Researcher: The target is a GreA/GreB family elongation factor from Alphaproteobacteria.

Target sequence: MSRAFVKEDSDAPPPPPLPRTVSDAPNRVTPRGLRLIEEEVARLEQQLAAADEEGRPLIERDLDYWRLRRNTAHVERPPEDASSVAFGTQVDLIRDGKPMTIRIVGEDEADPKTGDIAWTSPLVTAIEELKPGDTTEFEAGGRIQELEIVSVSAVDR

Starting binder: GVEEFLEFLEENPLELARLARSEEGRELIELYINYYARKGARSEEEAEENRRIIRELWEEFEELYA

Predicted structure:
């Protein structure tokens, strides 16, 4: 092949850093979510104590964010009787014929790897309060998708 | 590469969802897509394949989170 990179990682400039913005939604968290936030604060405080002058501003920015999230957190335990889609529930659903499982959590707890989806997401908004057997239409990306709730259970993690 | 973009997406879902909601944010997302597509690619063909896969991952994320 005649085309070769002169140098890996040099083909495009690094993009600007992600902005660290604070949500204007209520800071609803699961008990696990509060622990994760507290762990992040502790981790950053330890990093700050060890940081030189050059490293401090970025750590302080992140620490400011997580301290605010800790200070504004409202812990909501998952419901014991999960009869409908709500914060702190795990939902098995069918999306356009394809099964999926999600857990409805706080914004800082979102994790696409595990199916943890923020309560503020369009998907959760579309299915909130539905019960097993209920269906609804979900519009995303210019398409209408069918959603069917299969089961709901409480998440206690 | 693709794995690096997936990690980026998984580590920053809130911030990326917010960016997706504005035209300025979508422009920045394009920069991230292009950056990760080329990062670590050994050829233009690999970079283009990475970009295609990354765009599919991004579109799925955007539908669910944005």

Modeller: The structures are computed rather than measured, so every effect on binding is a prediction.

Researcher: Does the binder mutation E44P improve binding, or is it a liability?

Modeller: Neither; it's predicted to be neutral. Position 44, in the binder's fourth helix, has no lasting contact with the target as glutamate or proline. Proline often disrupts helices, but this site is near the helix's start, where it is usually easier to accommodate. The starting design remains the incumbent.

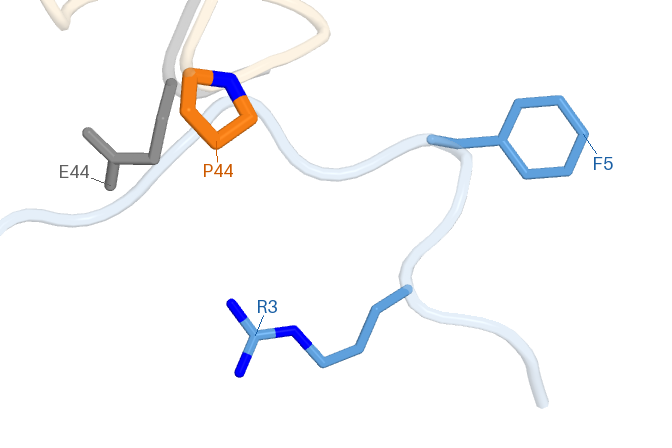
E44P near target R3 and F5, with the old side chain in gray, the new one in orange and target residues in blue. Only one of the repeated predictions is pictured each time, with dashes for its possible hydrogen bonds; a bond that most other predictions lack is treated as absent in the text.

Researcher: Y65H: good idea or bad idea for binding?

Modeller: Bad idea; predicted binding drops. Binder Y65, at the far end of the fourth helix, rests against target P112 and I117. With histidine, the binder has no reliable modelled placement, so the new contacts are unknown. A smaller, more polar ring probably covers that nonpolar patch less well. We keep tyrosine.

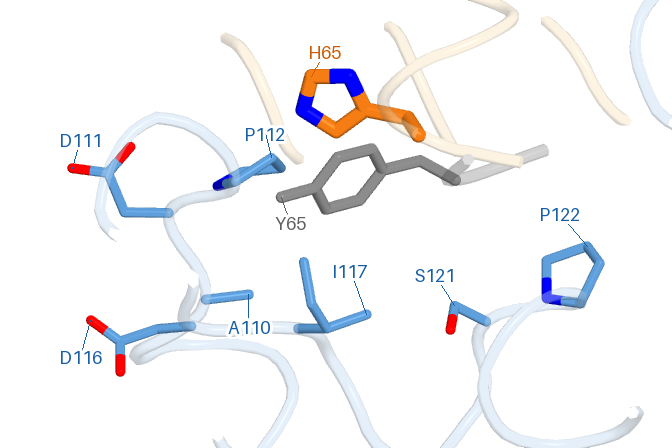
Y65H with surrounding target residues, including P112, I117 and P122.

Researcher: Is the effect of F61R on affinity positive, negative, or null?

Modeller: Negative, in the prediction. Binder F61 sits a helical turn before Y65 and also leans on target P112. Aromatic rings pair well with proline, whereas arginine brings a flexible chain and a charge that prefers water. That mismatch may be why no convincing complex emerges. Phenylalanine stays.

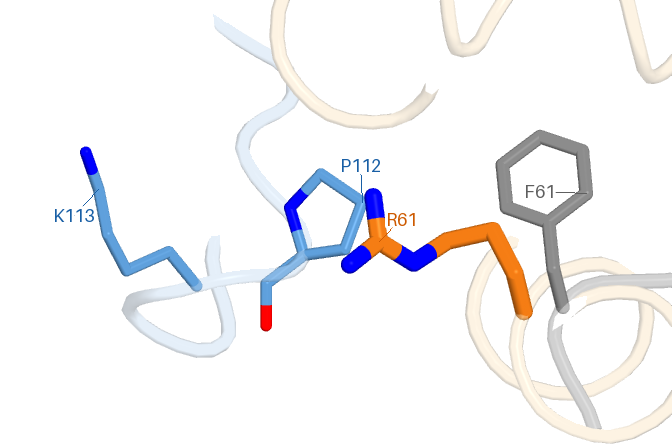
F61R near target P112 and K113, with the variant laid onto the earlier design's pose.

Researcher: Does F8E help binding or hurt it?

Modeller: It's predicted to hurt. F8, in the binder's first helix, makes hydrophobic contact with L18 in the target's proline-rich loop. With glutamate, the binding arrangement becomes uncertain. Burying a carboxylate against leucine would cost hydration and offer no compensating partner, a plausible reason for the decline. The incumbent stands.

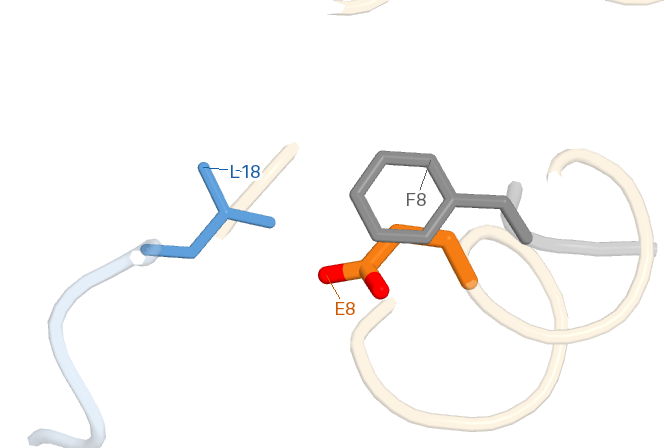
F8E beside target L18.

Researcher: Is E45G a good idea or a bad one?

Modeller: Neither, really. Predicted binding holds steady. This position early in the binder's fourth helix makes no consistent target contact before or after the mutation. Glycine can loosen a helix, but any such cost doesn't show here. The mutation isn't carried forward.

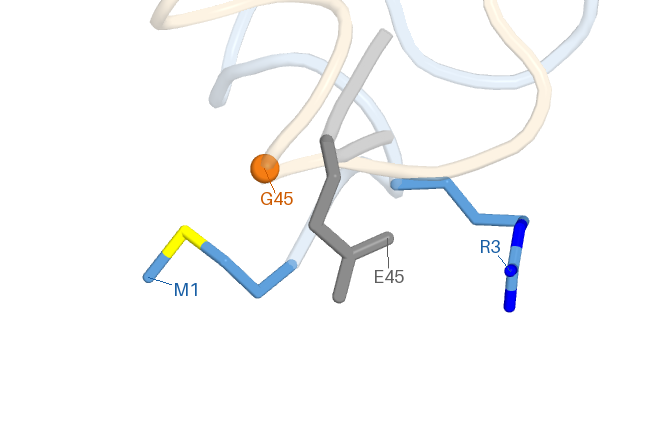
E45G with target M1 and R3.

Researcher: What about R42K: positive, negative, or null?

Modeller: Null, as modelled. Binder residue 42 lies in the loop before the fourth helix, and neither side chain engages the target steadily. The swap keeps the positive charge, so there is little apparent reason for a change. The incumbent keeps arginine.

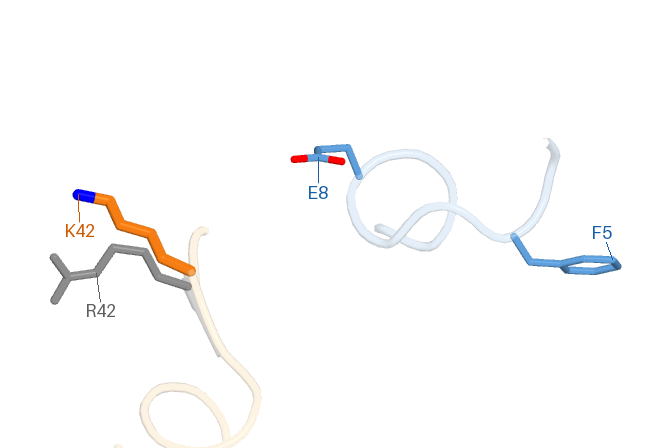
R42K with target F5 and E8.

Researcher: Does Y65L improve binding, or is it a liability?

Modeller: It's a predicted liability. The tyrosine's contacts with target P112 and I117 give way to a complex too uncertain to interpret. Leucine is hydrophobic and histidine is aromatic, yet both fare worse, which suggests that neither property suffices. The site may need tyrosine's reach and broad ring together, and we keep it.

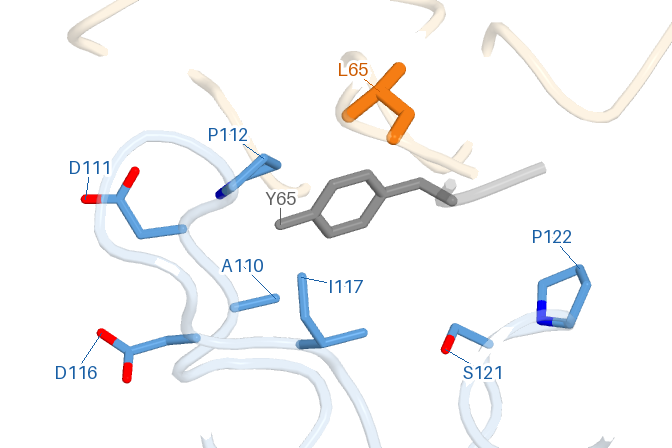
Y65L with surrounding target residues, including P112, I117 and P122.

Researcher: L16I: good idea or bad idea?

Modeller: Neither; expected binding is about the same. Both isomers touch target L18 from the binder's second helix, but the binder shifts. Its E15 gains a hydrogen bond to the backbone of target T21, its E63 backbone bonds to target R95, and its L64 reaches target P112. Meanwhile, binder E10, N12 and P13 lose touch with target K113, L18 and P112, respectively. The gains and losses seem to cancel, and the incumbent stays.

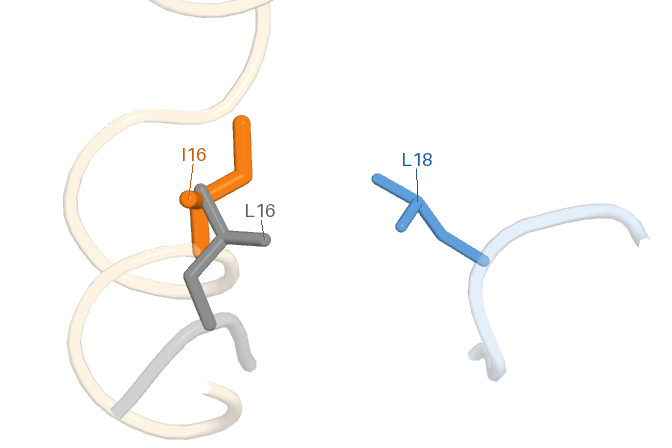
L16I beside target L18.

Researcher: Is the effect of L64K positive, negative, or null?

Modeller: Negative, by prediction. L64, in the binder's fourth helix, lies against R95 on a target strand. Leucine can nestle along the hydrocarbon part of an arginine, while lysine would bring like charges together. Repulsion or poorer nonpolar packing could be responsible, but the variant has no dependable pose to tell us which. Leucine is retained.

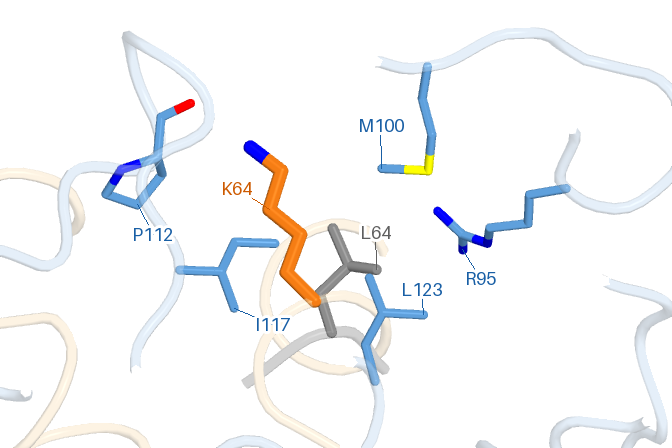
L64K near target R95, I117 and L123, with the variant laid onto the earlier design's pose.

Researcher: Is E10F an improvement or a liability?

Modeller: Neither; it's computed to be neutral. Glutamate in the binder's first helix touches target K113, without a steady salt bridge. Phenylalanine keeps that contact and adds target P112. A ring against proline is reasonable chemistry, but the extra contact brings no clear benefit, so we stay with the incumbent.

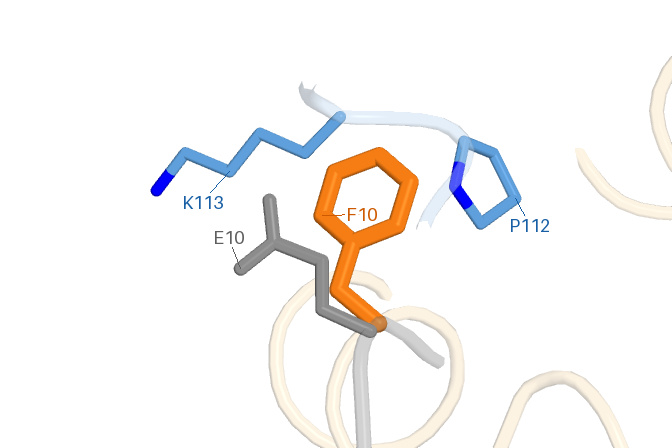
E10F beside target P112 and K113.

Researcher: Good idea or bad idea to make S43T?

Modeller: Neither, really. Modelled binding barely moves. Residue 43 is in the binder loop leading into the fourth helix and has no stable target contact in either design. Threonine keeps the hydroxyl and adds only a methyl group. Serine stays.

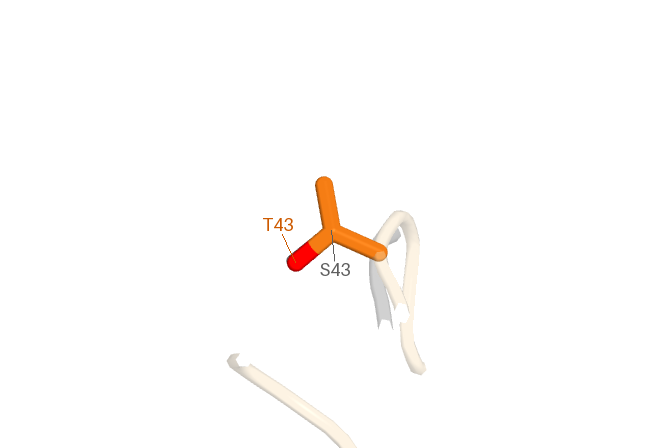
S43T with the old binder laid onto the new pose and no target residue close enough to be drawn.

Researcher: Which way does F8N move affinity, if at all?

Modeller: The predicted effect is negative. Asparagine replaces the ring that meets target L18, and the binder's position becomes unclear. Because asparagine is uncharged, glutamate's charge is unlikely to be the whole problem at this site. Both mutations remove a large hydrophobic side chain, which may support the binder's own fold as well as the interface. We keep F8.

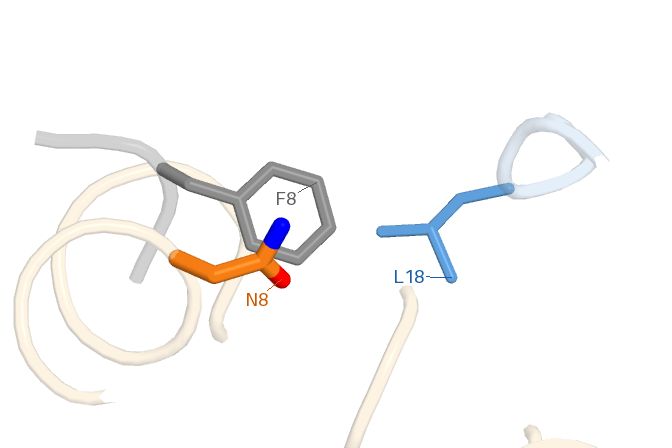
F8N beside target L18.

Researcher: Does E15K improve binding, or is it a liability?

Modeller: A liability, according to the prediction. E15, in the binder's second helix, touches target L18 and forms a salt bridge with target R20. Lysine reverses the charge, and no trustworthy bound arrangement results. I would infer that a positive side chain is unwelcome so near that arginine. The incumbent is unchanged.

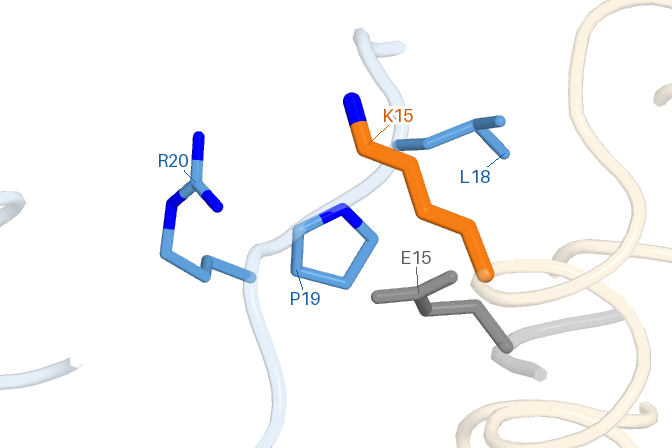
E15K beside target L18, P19 and R20.

Researcher: E45A: good or bad for binding?

Modeller: Neither; predicted binding stays level. Like glutamate, alanine makes no persistent target contact from this part of the binder's fourth helix. Helix-friendly alanine and flexible glycine both match the incumbent, suggesting that this side chain matters little. We leave it as glutamate.

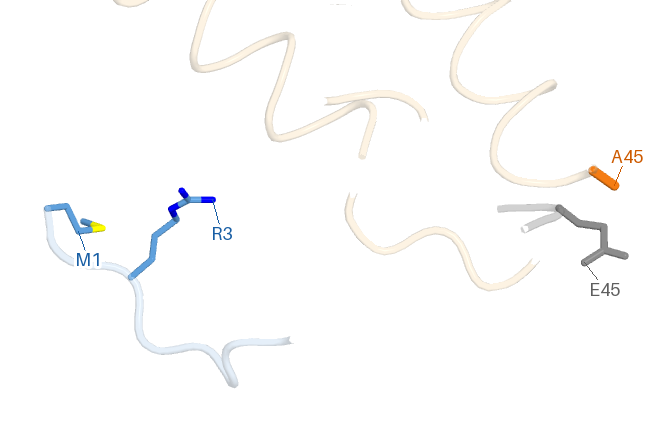
E45A with target M1 and R3.

Researcher: Is the effect of E15Q positive, negative, or null?

Modeller: Positive, in the prediction. Glutamine keeps the contact with target L18 but gives up the salt bridge to target R20. Elsewhere, binder L31 gains contact with target P15, and binder Y32 loses its hydrogen bond to the backbone of target L18.

Those changes don't clearly explain the gain. Perhaps a neutral side chain is easier to bury beside leucine, while avoiding the repulsion that lysine would face. The salt bridge is evidently dispensable, and the E15Q design becomes the incumbent.

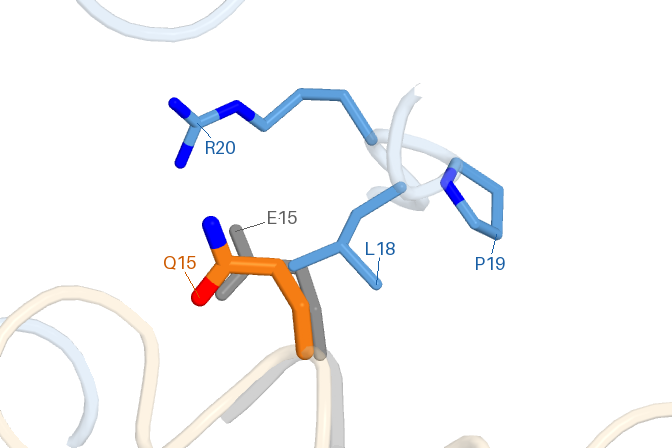
E15Q beside target L18, P19 and R20.

Researcher: On that incumbent, does L64A help or hurt?

Modeller: It's expected to hurt. Alanine shortens the binder side chain that rests on target R95, and the complex no longer has a well-defined pose. Alanine adds no charge, so together with the lysine result this points to a need for nonpolar bulk at position 64. Leucine stays.

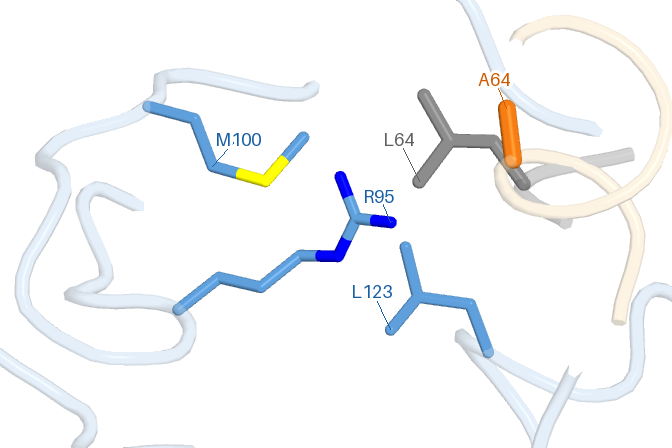
L64A near target R95, M100 and L123, with the variant laid onto the earlier design's pose.

Researcher: Q15V: good idea or bad idea?

Modeller: Neither, really. Computed binding holds steady. Valine still touches target L18 and also reaches target P19. Since it matches glutamine without an amide, the advantage at this binder position plausibly comes from being uncharged rather than from a particular hydrogen bond. The incumbent keeps Q15.

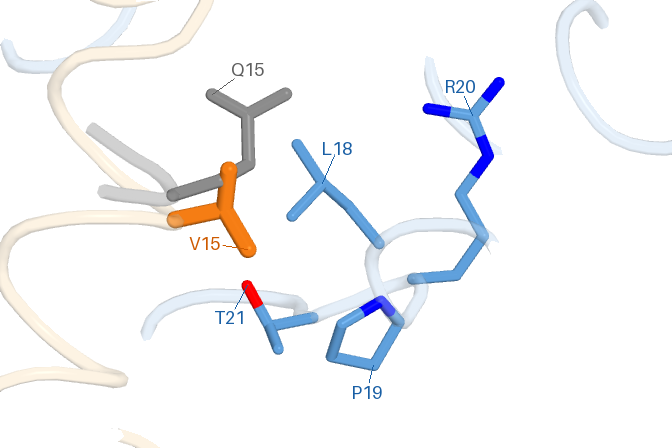
Q15V beside target L18, P19, R20 and T21.

Researcher: Is the effect of R18M on affinity positive, negative, or null?

Modeller: Positive, and the predicted gain is large. R18, in the binder's second helix, touches target S23, hydrogen bonds to it and to the backbone of target T21, and forms a salt bridge with target E107. Methionine gives up those polar bonds and simply packs against T21 and S23. Binder Q15 now touches target R20 and T21 and hydrogen bonds to the T21 backbone, while binder L31 loses target P15.

Arginine's bonds may not have repaid the cost of taking its charge out of water. A flexible, nonpolar methionine may also let Q15 settle closer to the target's loop. This design becomes the incumbent.

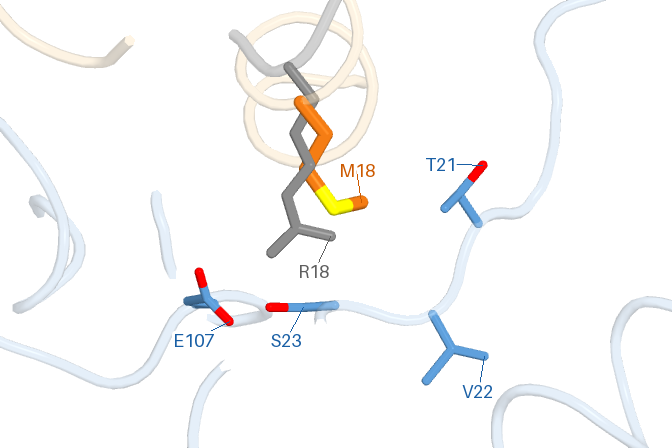
R18M with target T21, V22, S23 and E107.

Researcher: Which design is best overall?

Modeller: The one carrying E15Q/R18M. It is predicted to bind far better than the starting design, and its modelled interface is confident.

Final binder: GVEEFLEFLEENPLQLAMLARSEEGRELIELYINYYARKGARSEEEAEENRRIIRELWEEFEELYA

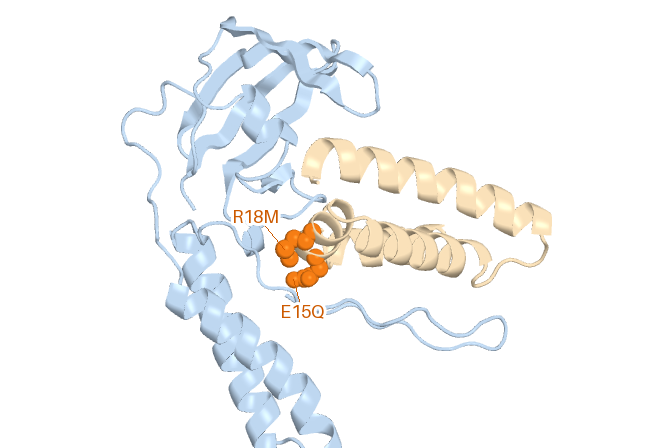
The whole final complex, with the target in pale blue, the binder in pale orange and the side chains that differ from the start as orange spheres.

Researcher: What does this target want from a binder?

Modeller: The predictions favor nonpolar packing in two regions. Along the target's proline-rich loop, keep a large hydrophobic residue such as binder F8 against target L18. Use an uncharged residue at binder position 15, glutamine or valine, and methionine at 18, a result seen only alongside Q15. Binder L28, Y32 and Y35 cover the target's prolines 13 to 16, with Y32 also hydrogen bonding to the loop's backbone, though no mutation tests their importance.

In the second region, the predictions favor aromatic F61 and Y65 on target P112, with Y65 also meeting target I117, and bulky, nonpolar L64 against target R95 and L123. Binder E63 adds a salt bridge to R95, also untested.

Avoid polar replacements for binder F8, positive charges at 15, 61 or 64, and smaller side chains at 64 or 65. The mutations at binder positions 10, 16 and 42 to 45 make little predicted difference. Don't protect a salt bridge for its own sake, since both predicted gains come with giving one up.